Target, the Activator of Hsp90 ATPase homologue 1/2-like C-terminal domain-containing protein from Bacteroidota: MEMSSEIIATTPDSEIVSTRTVNFPIELVFKAWSEPNHLKNWWGPKGFTNTFNEFDFRVGGKWSFIMHGPDKGNYVNEVEFIKIEKPTLIAWKRHSKPLFQILATFEELSNDSTKIVFKMLFNTVEECNKLKPYVVDKNEENFDKLEVVLAKMS

Starting design, a 63-residue minibinder: PPPPIFRNDAELREFLRDLIAIYDRTYADAPDGGDEAVRLQYVLFVQFYFGVPPARVLRVLAQ

The binder's first helix lies along the target's Glu126, Glu127 and Lys130, while its second reaches the target's Tyr75, Pro98 and Tyr134. All structures and outcomes here are model predictions, untested by experiment. Each trial mutates the template, the best binder so far.

## Trial 1

Does the Phe45Ser+Phe48Tyr variant lose affinity for the target? No, predicted affinity is preserved. In the binder's second helix, Ser45 gives up the old ring's contacts with target Asn77, Arg94 and Pro98, and only grazes Tyr75. Binder Tyr48 keeps target Pro45, Phe48 and Tyr75 but loses Met67. The contacts do not explain why these losses cost so little.

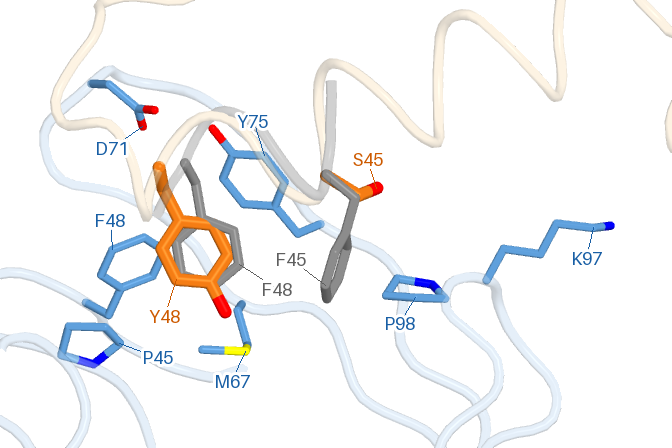
Phe45Ser+Phe48Tyr near target Phe48, Tyr75 and Pro98, with old side chains gray, new ones orange and target residues blue. Only one of the repeated predictions is pictured each time, with dashes for its possible hydrogen bonds; the text goes by what most predictions agree on, which may be fewer bonds.

## Trial 2

After Tyr27Trp+Phe45Pro, does the binder bind more or less avidly? Much less avidly, the model suggests, with no reliable placement on the target. Binder Tyr27, in the first helix, hydrogen-bonds to target Glu127 and the Leu99 backbone. Tryptophan lacks its hydroxyl, and proline may distort the second helix, so either could be responsible.

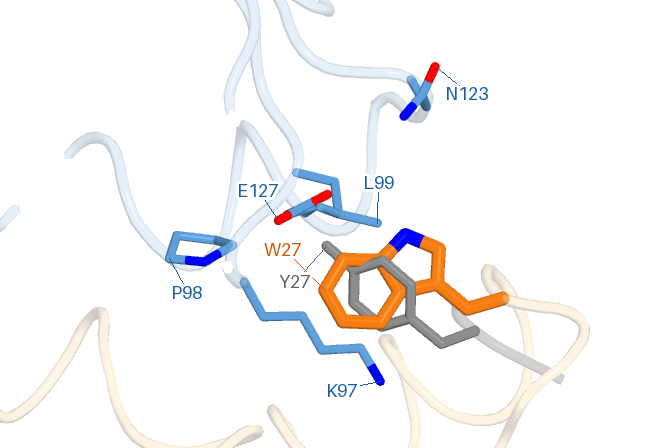
Tyr27Trp near target Lys97, Leu99 and Glu127.

## Trial 3

What would you expect from Pro4Lys? Expect roughly unchanged binding. In the binder's opening loop, Lys4 rests against target Tyr134, whereas proline has no lasting contact. This addition appears too peripheral to matter.

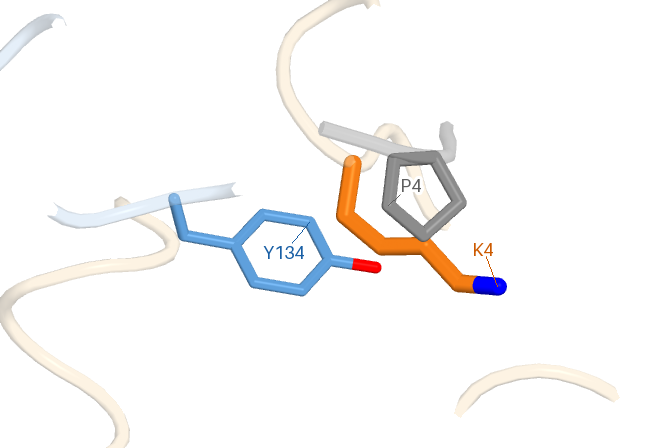
Pro4Lys beside target Tyr134.

## Trial 4

Is the interaction likely to be reinforced by Leu19Gln+Tyr27Asp? No, it is predicted to be severely undermined, leaving the binding arrangement uncertain. The first helix loses a leucine that touches target Lys130 and a ring that lies against target Lys97, Leu99 and Glu127. Aspartate might also repel Glu127, but the two mutations cannot be separated.

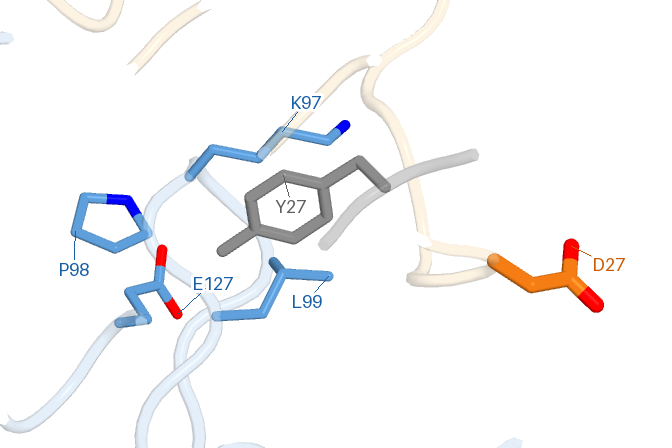
Tyr27Asp, overlaid on the template's pose, near target Lys97, Leu99 and Glu127.

## Trial 5

What verdict would you give Pro3Leu? Neutral; predicted binding is flat. Binder Pro3 sits against target Tyr134 and leucine only brushes it, suggesting that this loop contact contributes little.

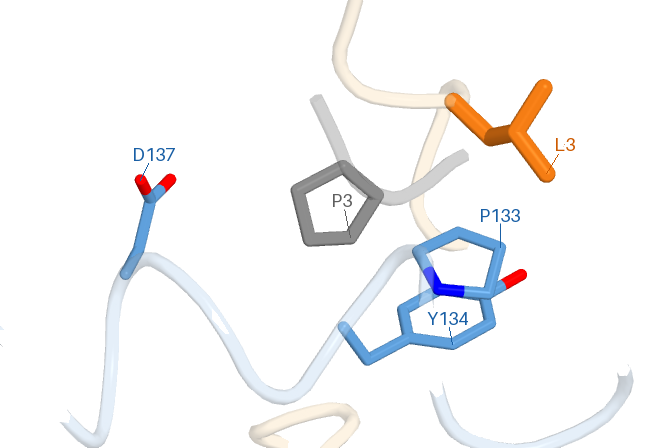
Pro3Leu near target Pro133, Tyr134 and Asp137.

## Trial 6

Does the Phe50Leu+Pro53Ala variant lose affinity? No, it gains predicted affinity and becomes the template. Binder Leu50, in the second helix, meets target Tyr134 as phenylalanine does. In the following loop, Ala53 skims target Asp71 as proline does. A smaller hydrophobe or a freer loop might fit better, but the contacts reveal no cause, and neither mutation can be credited alone.

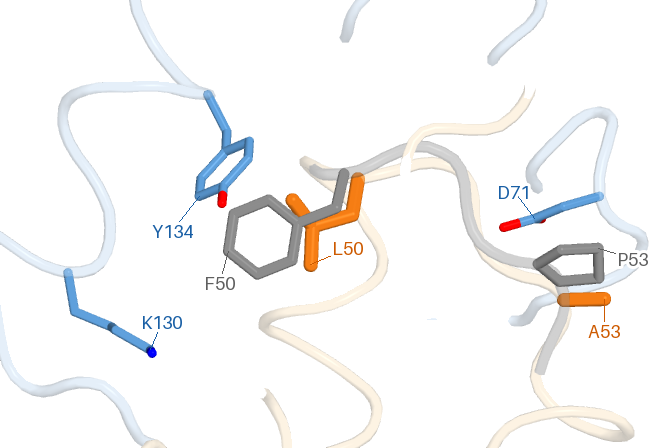
Phe50Leu+Pro53Ala near target Asp71, Lys130 and Tyr134.

## Trial 7

After Phe48Glu, does the binder bind more or less avidly? Far more avidly, by prediction, and this variant becomes the template. The binder's ring lies among target Pro45, Phe48, Met67 and Tyr75. Glutamate instead hydrogen-bonds to target Tyr75 and the backbone of Asp71, Lys72 and Gly73.

Backbone NH groups suit a carboxylate, which probably outweighs the nearby negative charge of target Asp71. Binder Leu44 also gains side-chain contact and a backbone hydrogen bond with target Tyr75, although contacts with target Arg94, Lys97 and Lys130 thin out.

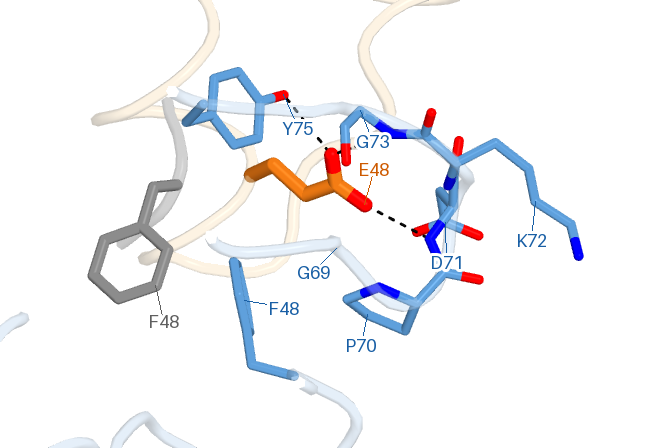
Phe48Glu beside target Asp71, Lys72, Gly73 and Tyr75.

## Trial 8

What would you expect from Tyr42Arg? Expect much weaker binding. Binder Tyr42, in the second helix, lies against target Lys97 and Pro98 and hydrogen-bonds to Glu127. Arginine keeps only the Lys97 contact, and binder Tyr27 loses its packing against target Glu127. A flexible cation seems a poor substitute for the ring, especially beside a lysine.

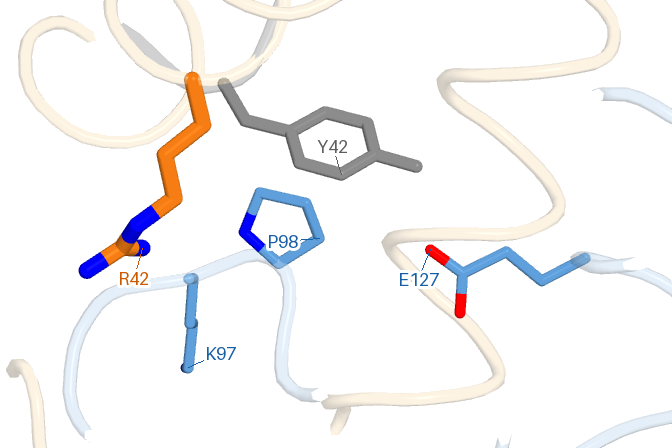
Tyr42Arg near target Lys97, Pro98 and Glu127.

## Trial 9

Is the interaction likely to be reinforced by Tyr42Lys? No, it is predicted to be badly undermined, and no dependable pose emerges. Lysine could in principle pair with target Glu127, but, like arginine, it removes the ring and hydroxyl that seem to bridge target Pro98 and Glu127.

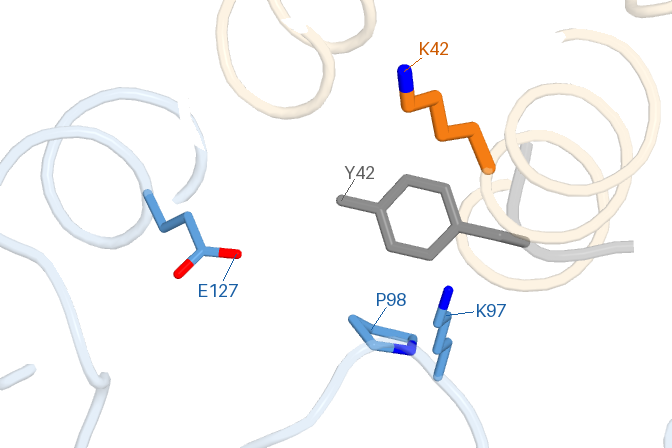
Tyr42Lys near target Lys97, Pro98 and Glu127.

## Trial 10

What verdict would you give Phe15Tyr+Gly51Gln? Unfavourable; predicted binding falls sharply. Binder Tyr15, in the first helix, keeps its contacts with target Lys130 and Tyr134 and adds a hydrogen bond to the Lys130 backbone. Binder Gln51 presses against target Lys138, which glycine hardly reaches.

Despite other new contacts, binder Leu44 loses its hydrogen bond to target Tyr75, and binder Phe45 leaves target Met67 and Tyr75. The second helix may have shifted.

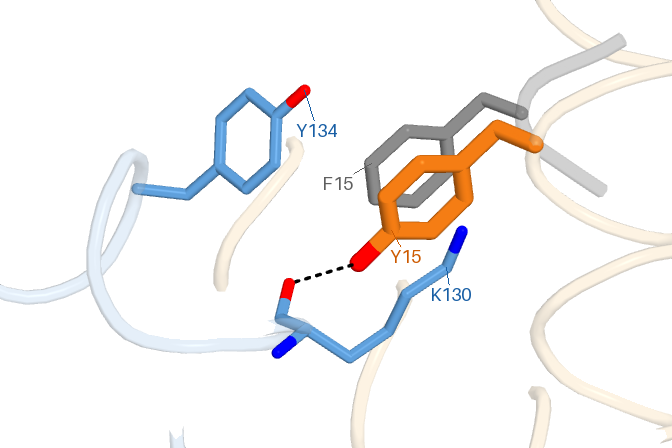
Phe15Tyr beside target Lys130 and Tyr134.

## Trial 11

Does the Ile22Val variant lose affinity? No, predicted affinity is preserved. Valine in the first helix still touches target Glu126, Glu127 and Lys130, and binder Leu19 regains Lys130. The smaller branched side chain appears sufficient.

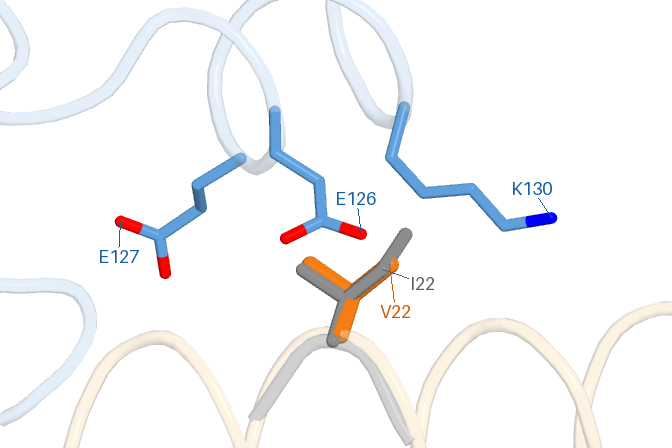
Ile22Val against target Glu126, Glu127 and Lys130.

## Trial 12

After Asp18Glu+Ile22Val, does the binder bind more or less avidly? Apparently neither; modelled binding looks unchanged. Binder Glu18, in the first helix, preserves the salt bridge to target Lys130, and Val22 keeps isoleucine's partners. A new hydrogen bond from binder Tyr23 to target Lys97 brings no evident benefit.

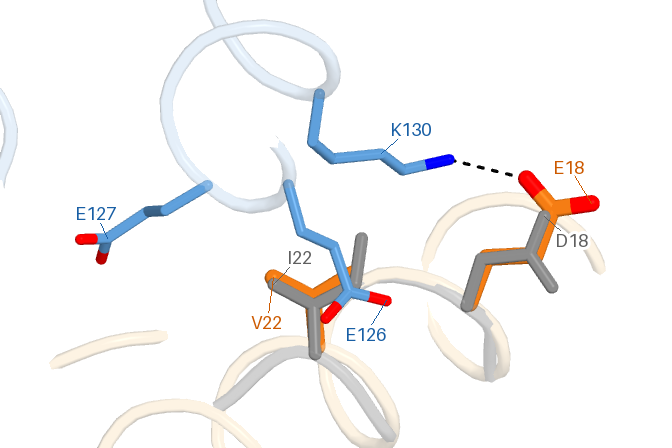
Asp18Glu+Ile22Val near target Glu126, Glu127 and Lys130.

## Trial 13

What would you expect from Leu44Ser? Expect far weaker binding. In the second helix, serine scarcely reaches target Tyr75, and the backbone hydrogen bond disappears too. Leucine's bulk probably holds the backbone in position for that bond.

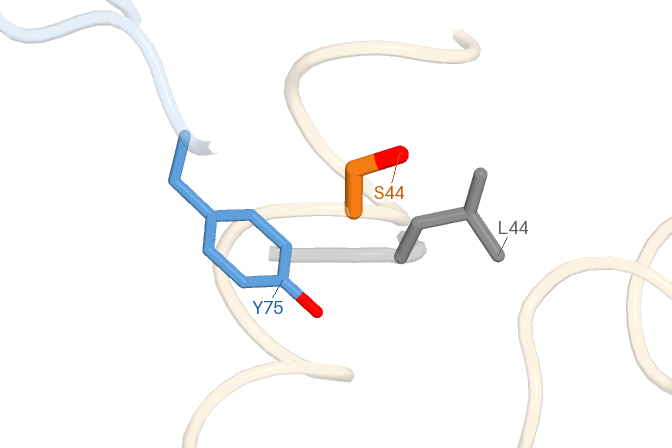
Leu44Ser beside target Tyr75.

## Trial 14

Is the interaction likely to be reinforced by Asp18Glu alone? No, it is predicted to stay as it is. Either acid forms the salt bridge with target Lys130, whose flexibility presumably accommodates both lengths.

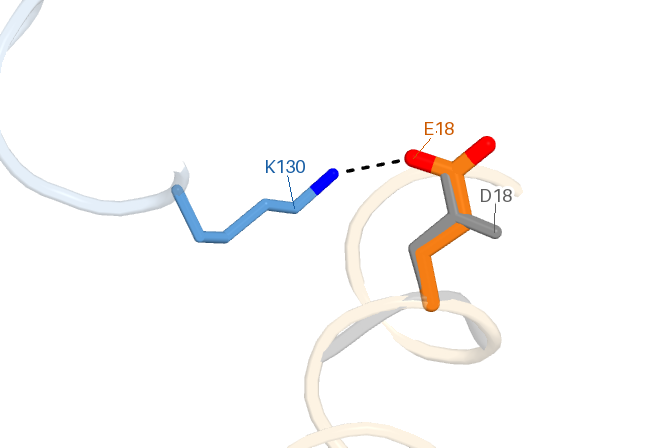
Asp18Glu beside target Lys130.

## Trial 15

What verdict would you give Ile22Val+Gln47Gly? Neutral; computed binding is flat. Binder Val22 keeps the same partners, and position 47 in the second helix has no persistent target contact with either residue. Binder Leu44 loses its packing against target Tyr75 but keeps the hydrogen bond, so that bond may matter more. New first-helix contacts could also compensate.

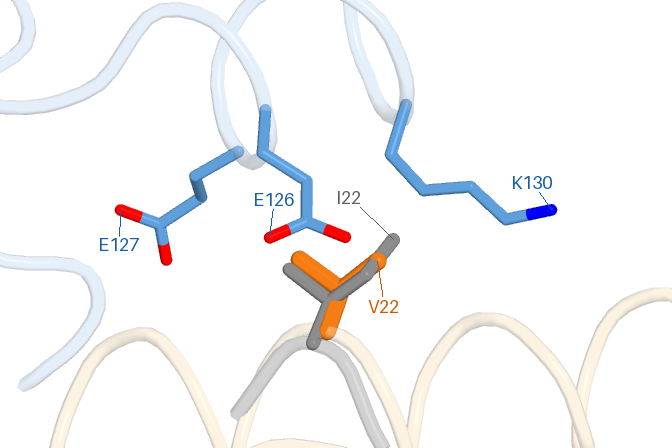
Ile22Val near target Glu126, Glu127 and Lys130.

## Trial 16

Does the Phe15Tyr variant lose affinity? No, predicted affinity is preserved. The ring still meets target Lys130 and Tyr134, and the added hydrogen bond to the Lys130 backbone brings no clear gain. This points to Gly51Gln, alone or in combination, as the problem in trial 10, perhaps because the binder's loop needs glycine's flexibility.

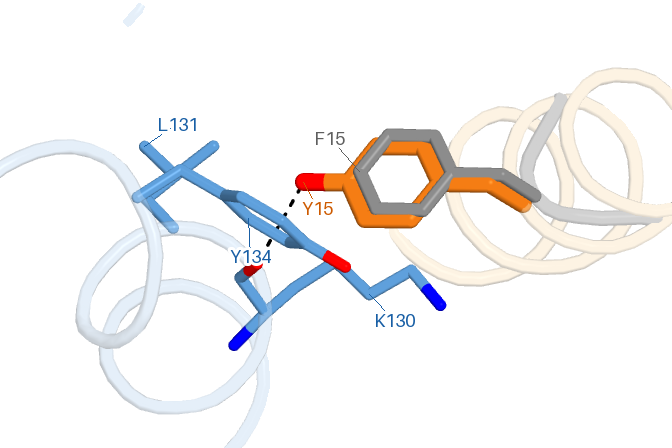
Phe15Tyr near target Lys130, Leu131 and Tyr134.

## Trial 17

After Asp18Glu+Ala30Asp, does the binder bind more or less avidly? Apparently neither; predicted binding looks unchanged. Binder Glu18 keeps the bridge to target Lys130, and loop residue Asp30 forms one with target Lys97, which alanine only grazes. Binder Asp32 already pairs with that lysine, so another acid may be redundant.

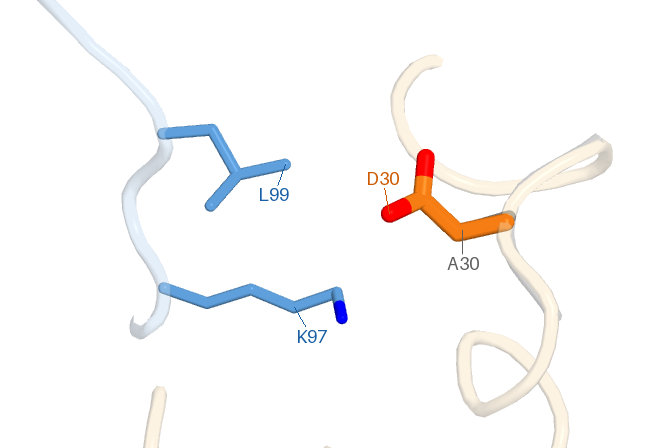
Ala30Asp near target Lys97 and Leu99.

## What the target wants

The best design carries Phe48Glu+Phe50Leu+Pro53Ala and is predicted to bind far better than the starting design: PPPPIFRNDAELREFLRDLIAIYDRTYADAPDGGDEAVRLQYVLFVQEYLGVAPARVLRVLAQ

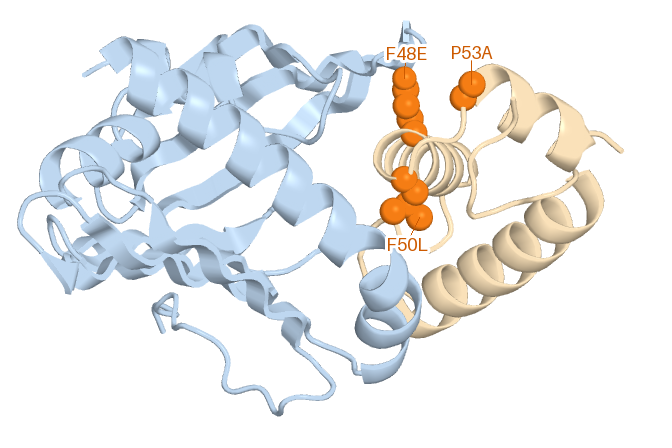
The final complex, with the target pale blue, the binder pale orange and the side chains at positions 48, 50 and 53 as orange spheres.

The predictions favor glutamate at binder position 48, bonding to target Tyr75 and the backbone from Asp71 to Gly73, with leucine at 44 alongside Tyr75. They favor tyrosine at binder position 42, bridging target Pro98 and Glu127, and probably at 27, although that residue is only ever changed alongside another. Binder Leu50 and Ala53 are favored as a pair.

Around target Lys130 there is latitude: the binder can have either acid at 18, isoleucine or valine at 22, and phenylalanine or tyrosine at 15. The predictions argue against a positive residue at binder position 42, serine at 44 and, less certainly, glutamine in place of Gly51. Extra contacts from the opening loop, or another acid facing target Lys97, offer no clear predicted gain.